# Nanobody design against an SgcJ/EcaC family oxidoreductase

The target is an SgcJ/EcaC family oxidoreductase from Micrococcales, possibly just one domain of it.

Target sequence: MTLFSEFTEAFNAHDAAQLADLFTEDANFVNIFGQFMPGRDGIESGHADAFDSRIAVADLNLDKVKVVDVDSEVVVMYGFWTLKQPDGADAALSVPDGSGILTGVAECAGREWRFAAVSNTRVTPAPS

Starting nanobody, numbered sequentially along the chain: EVQLVESGGGLVQAGGSLRLSCVASGITLSNNRIAWYRQPPGNERDWVATIFKSVIAYADSVKGRFTVSRDNAKNTLYLQMNSLEPEDTATYYCWDYKNRIWGQGTLVTVSS

Modelled complex:
Amino acid sequence: MTLFSEFTEAFNAHDAAQLADLFTEDANFVNIFGQFMPGRDGIESGHADAFDSRIAVADLNLDKVKVVDVDSEVVVMYGFWTLKQPDGADAALSVPDGSGILTGVAECAGREWRFAAVSNTRVTPAPS
Amino acid sequence: EVQLVESGGGLVQAGGSLRLSCVASGITLSNNRIAWYRQPPGNERDWVATIFKSVIAYADSVKGRFTVSRDNAKNTLYLQMNSLEPEDTATYYCWDYKNRIWGQGTLVTVSS
Repeated sequence: MTLFSEFTEAFNAHDAAQLADLFTEDANFVNIFGQFMPGRDGIESGHADAFDSRIAVADLNLDKVKVVDVDSEVVVMYGFWTLKQPDGADAALSVPDGSGILTGVAECAGREWRFAAVSNTRVTPAPS
Repeated sequence: EVQLVESGGGLVQAGGSLRLSCVASGITLSNNRIAWYRQPPGNERDWVATIFKSVIAYADSVKGRFTVSRDNAKNTLYLQMNSLEPEDTATYYCWDYKNRIWGQGTLVTVSS
């Protein structure tokens, strides 16, 4: 719950270091394009590159979170998100509006929760 | 204590120009994603432009007429507004995405 809220805030601030701090040192991230970002350093550099290449004017909204307890120190989390452009945005310069699900494994160490893994799935229409 | 203060608003005739300022304290503007928004009388806030480092994006309605710039020494963001039209009448705000804070706003009135 709190981890995906913090992720969303760092993403919208375009603060790659703040975003990467939510992950354990050896955590991995897979984005909606299937790009694999290894380790906290890879997560930071991958998101920094995305933020630096062009301003995505769309904002990431966290609609709901589902948590599944594995044990007292490990949970599986699902963050249901919507990406929405502000009215009047130049569609040619931004990522399209849409929704998706961040799936994460979070672990607790020393009272601090961090993601050990996150994969991001964009909702697309199923083929008929 | 993050604070954003807008200034430079006023009354101007259609076709005229104004430069708005957004002075920041408690943050460094060059490191943050900052946006200009405007709120026409009786309406919701509309996005105008966003800046992050050297990358700037504009709303279609202001593209080519408005220009964002930043003076890092003064920790100030500017909005140069040219070829103003009556529909540009609004209170203009800056927004810091990291701290989620608005400035107080500065009123721009464009008359015929």

All structures and binding changes here are computed predictions, not laboratory observations.

## CDR1 and the neighbouring loops

Problem: What's the likely effect of R33H with V55T on the starting binder, the first parent sequence?

Solution: Likely a loss in binding, so the parent stays. In CDR1, R33 forms a salt bridge with target D59, hydrogen-bonds to the target backbone at N12 and A56, and rests against target H14. In CDR2, V55 touches target D52. The variant has no reliable pose, perhaps because histidine lacks arginine's reach and charge.

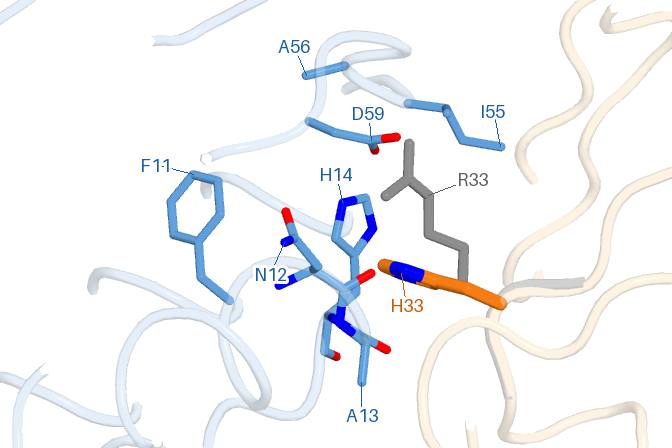
R33H, overlaid on the parent's pose near target N12, H14 and D59, with the old side chain gray, the new one orange and target residues blue. Only one of the repeated predictions is pictured each time, with dashes for its possible hydrogen bonds; some don't hold up in repeat predictions, and the text doesn't count them.

Problem: How do T50V, I56L and Y97N together affect binding?

Solution: Negative, by prediction, and they are dropped. Binder T50 and I56 in CDR2 make no lasting contact, while Y97 in CDR3 lies against target N12. No clear pose emerges, and losing that ring is one possible cause.

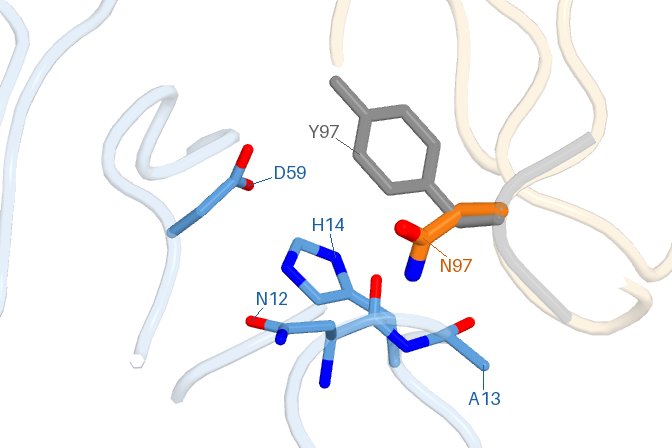
Y97N, overlaid on the parent's pose near target N12 and A13.

Problem: How does the R33I, T50L, F52L variant bind compared with the parent sequence?

Solution: More weakly, the model predicts, so the parent stays. Isoleucine cannot reproduce R33's salt bridge, and leucine replaces the binder's F52 ring, which sits against target H14 and F51. The pose is uncertain, and no single change can be blamed.

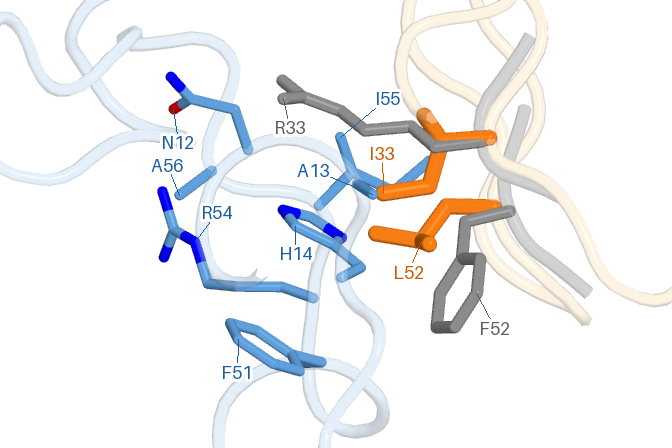
R33I and F52L, overlaid on the parent's pose near target N12, H14 and F51.

Problem: Does T50W with Y97R strengthen, weaken or preserve binding?

Solution: It weakens it, by this estimate, and is discarded. The model cannot place the variant reliably. Tryptophan may crowd position 50, or a flexible arginine may poorly replace the ring against target N12.

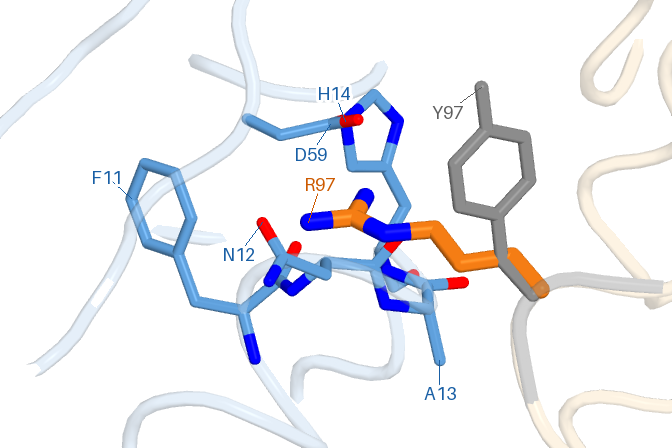
Y97R, overlaid on the parent's pose near target N12 and D59.

## CDR2 and its surroundings

Problem: Plainly, does A59R help or harm binding?

Solution: It is predicted to help greatly, and joins the parent sequence. Binder A59 only grazes target G88, whereas arginine reaches the backbone of target D87 with a hydrogen bond. Its positive charge plausibly suits this acidic loop too.

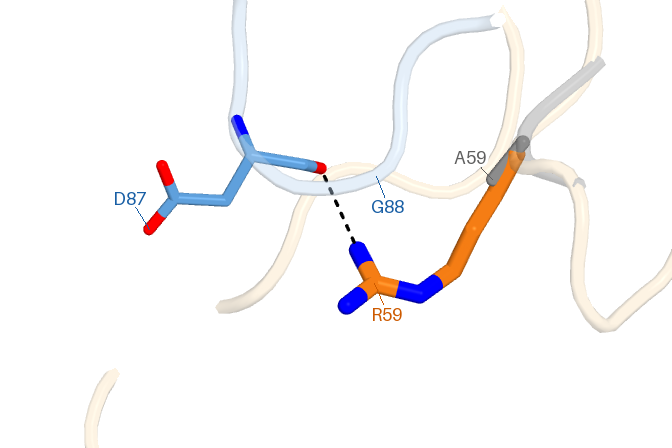
A59R beside target D87 and G88.

Problem: What's the likely effect of F52A, R59Y and Y97F together?

Solution: Likely a large loss in binding, so none is kept. The changes remove the ring against target H14 and F51, the arginine bonded to target D87, and the hydroxyl of Y97, which now lies against target N12 and A13. With no trustworthy pose, their effects cannot be separated.

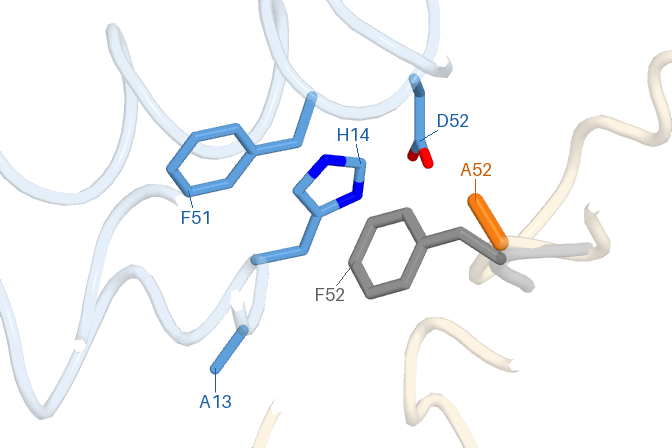
F52A near target H14 and F51.

Problem: How does S54N with V55I affect binding?

Solution: Positive, by prediction, and both are carried forward. Binder V55 only brushes target D52 in this parent, and the larger isoleucine settles against it. Position 54 makes no lasting contact either way, and binder K98 loses touch with target A13. Closer packing may explain the gain, though neither change is tested alone.

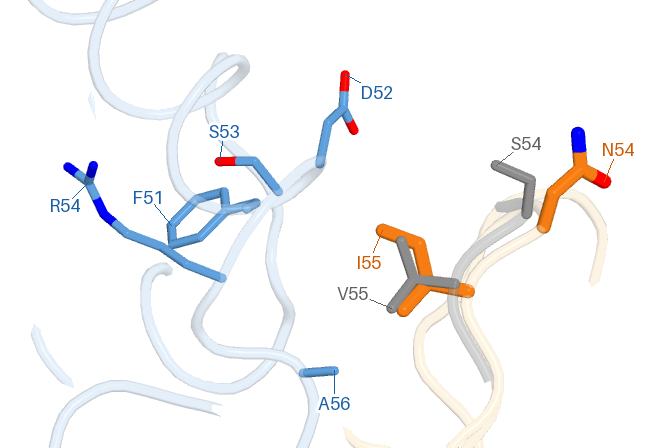
V55I and S54N near target D52 and A56.

Problem: How does the F52Y, R59N variant bind compared with the parent sequence?

Solution: It is expected to bind more weakly, and is dropped. Tyrosine keeps the packing on target H14 and F51 and adds a hydrogen bond to the H14 backbone. Asparagine keeps the bond to target D87 and touches target G88. These contacts don't explain the loss, though the missing positive charge might.

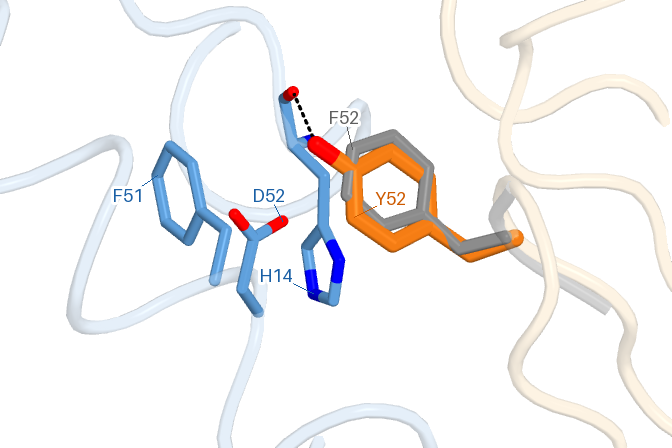
F52Y beside target H14 and F51.

Problem: Does F52G strengthen, weaken or preserve binding?

Solution: It roughly preserves it, by this estimate, and the parent stays. Glycine gives up the packing on target H14 and F51. Binder K53 loses its salt bridge to target D52, R33 its bond to target A56, and Y97 its contact with target A13. In apparent compensation, binder N54 hydrogen-bonds to target D52 and binder I55 meets target A56.

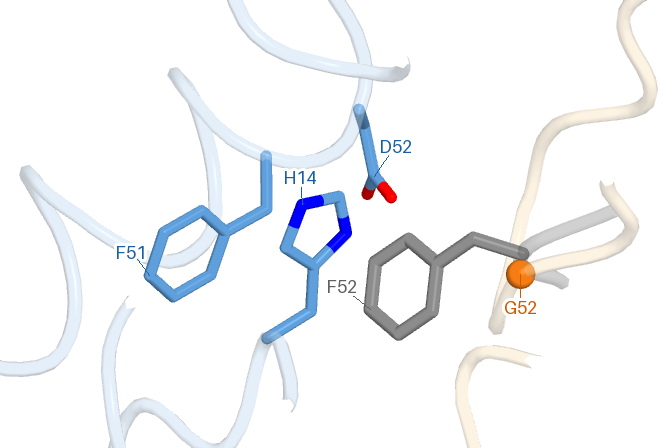
F52G near target H14, F51 and D52.

Problem: Plainly, does F52W with A57R help or harm binding?

Solution: It is predicted to harm it severely, and is discarded. Binder A57 just skims the hydrophobic target residues V57 and L93. A long, charged arginine may fit badly there, or tryptophan may crowd target H14 and F51, but no dependable pose shows which.

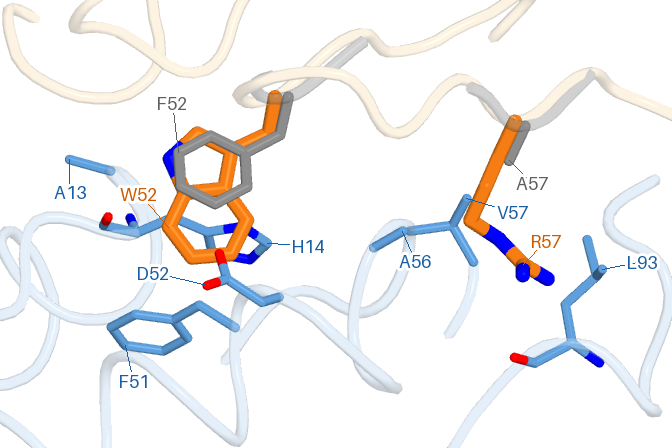
A57R and F52W, overlaid on the parent's pose near target H14, F51, V57 and L93.

## CDR3 and CDR2

Problem: What's the likely effect of Y97F?

Solution: Likely a large loss in binding, so tyrosine stays. Both rings lie against target N12 and A13, leaving the result unexplained by contacts. The hydroxyl is the only chemical difference, and may suit these polar surroundings.

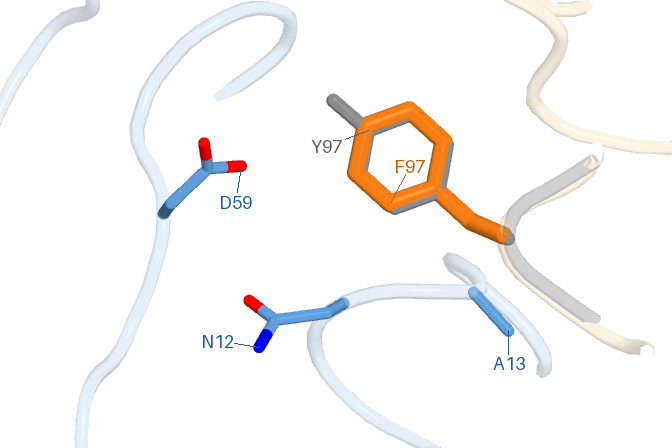
Y97F beside target N12, A13 and D59.

Problem: How do F52G, I56S and Y58L together affect binding?

Solution: Positive, by prediction, and all three enter the parent sequence. None of the new residues holds a target contact. Binder R33 gains a backbone-to-backbone hydrogen bond with target A13 and packs against target A13 and V57, while losing its bond to target A56. Binder K53 loses its salt bridge to target D52, and R100 its packing on target E9. F52G alone is about neutral, so the combination may let the loops settle better.

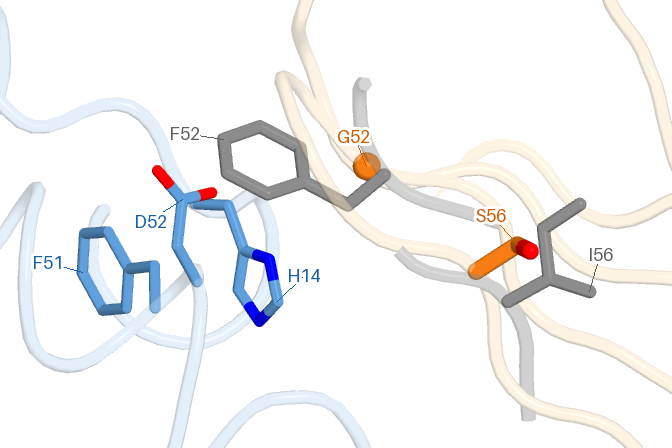
F52G and I56S near target H14, F51 and D52.

Problem: How does the I55F, A57G, R100M variant bind compared with the parent sequence?

Solution: Far more weakly, the model predicts, so the parent stays. No convincing pose is found. Methionine cannot keep the salt bridge from R100 in CDR3 to target E9. Phenylalanine may also overfill binder I55's place against target D52 and A56, and glycine may loosen CDR2.

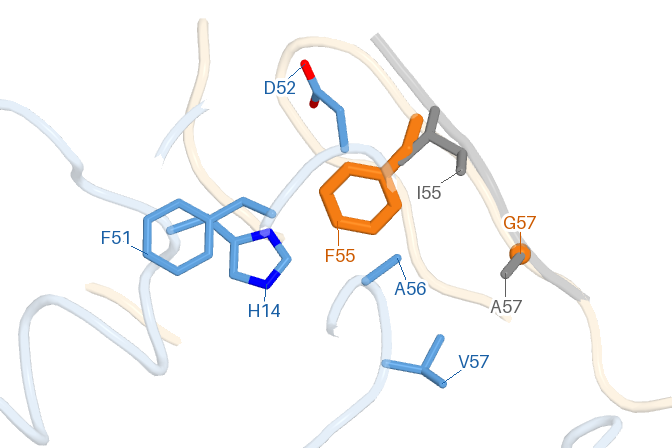
I55F and A57G, overlaid on the parent's pose near target D52, A56 and V57.

Problem: Does N54T with Y97F strengthen, weaken or preserve binding?

Solution: It weakens it greatly, by this estimate, and is dropped. Binder N54 now packs against target D52 and hydrogen-bonds to it through both backbone and side chain, but threonine keeps only side-chain bonding. The ring at 97 trades target A13 for target D59, and R33 shifts from target A13 and V57 toward target H14 and A56. Y97F is costly alone, so threonine's share is unclear.

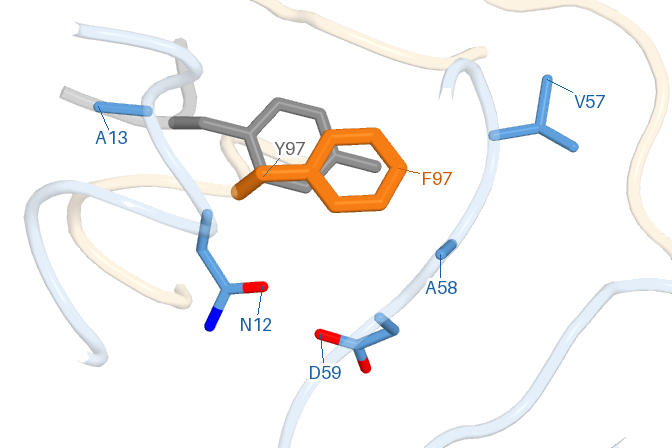
Y97F near target N12, A13 and D59.

## CDR2 and CDR1

Problem: Plainly, do T50F, N54R and I55V together help or harm binding?

Solution: They are predicted to harm it greatly, and none is kept. The pose is unresolved. Binder T50 lightly touches target A56 and V57, where a ring may not fit. Arginine could attract target D52 yet be too long to copy N54's bonds, and valine offers less packing surface.

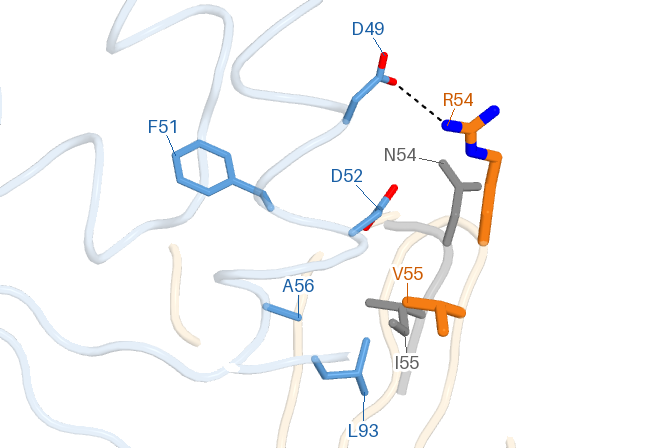
I55V and N54R near target D52 and A56.

Problem: What's the likely effect of I34M, N54T and I55V together?

Solution: Likely a large loss in binding, so the parent stays. Position 34 in CDR1 stays out of contact. Threonine loses the backbone bond to target D52, valine no longer reaches target A56, and binder R59 slips off target G88. Together these suggest a looser CDR2 fit.

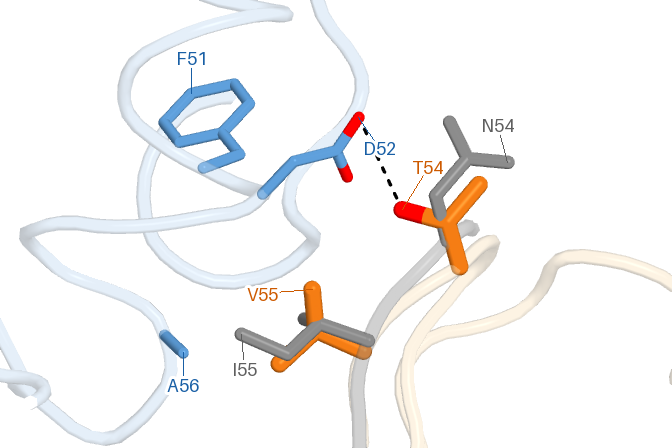
I55V and N54T beside target D52 and A56.

Problem: How does R33D affect binding?

Solution: Negative, strongly so by prediction, and arginine stays. R33 pairs with target D59 and hydrogen-bonds to the target backbone at N12, A13, V57 and A58. The variant has no credible pose, probably because aspartate is too short for this network and repels target D59.

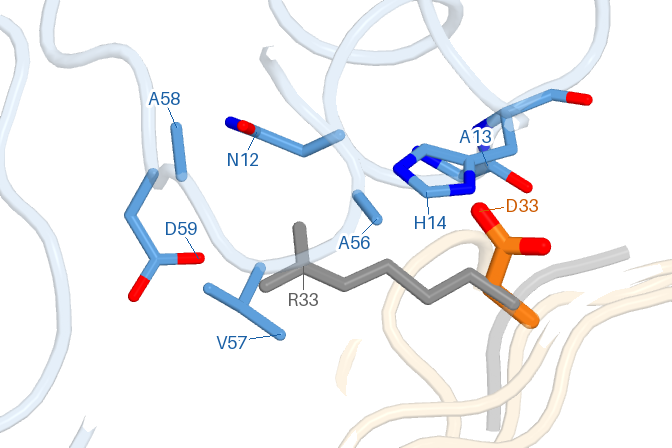
R33D, overlaid on the parent's pose near target N12, A13, V57 and D59.

## The whole interface

The best design carries F52G, S54N, V55I, I56S, Y58L and A59R. It is predicted to bind far better than the start, with a confidently modelled interface.

Final sequence: EVQLVESGGGLVQAGGSLRLSCVASGITLSNNRIAWYRQPPGNERDWVATIGKNISALRDSVKGRFTVSRDNAKNTLYLQMNSLEPEDTATYYCWDYKNRIWGQGTLVTVSS

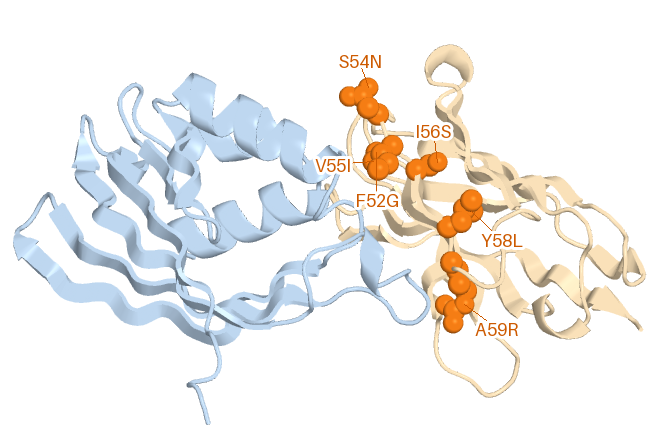
The final complex, with the target pale blue, the binder pale orange and the changed side chains as orange spheres.

The predictions favor arginine at binder position 33, reaching target D59 and the nearby backbone, and at 59, reaching the target's D87 loop. They favor tyrosine at 97 against target N12 and A13. Around target D52 and A56 they favor a hydrogen-bonding asparagine at 54 with a hydrophobic isoleucine at 55, though neither is tested alone. Position 52 needs no ring.

The modelled interface also retains salt bridges from binder K63, K98 and R100 to target D90, D15 and E9, respectively. In the framework, W47 packs against target V57, P86 and A89, and D60 bonds to the backbone of target G88.

The predictions argue most clearly against an acid at 33 or removing the hydroxyl at 97. Bulky residues at 50 or 57 also look unpromising, although they appear only alongside other changes.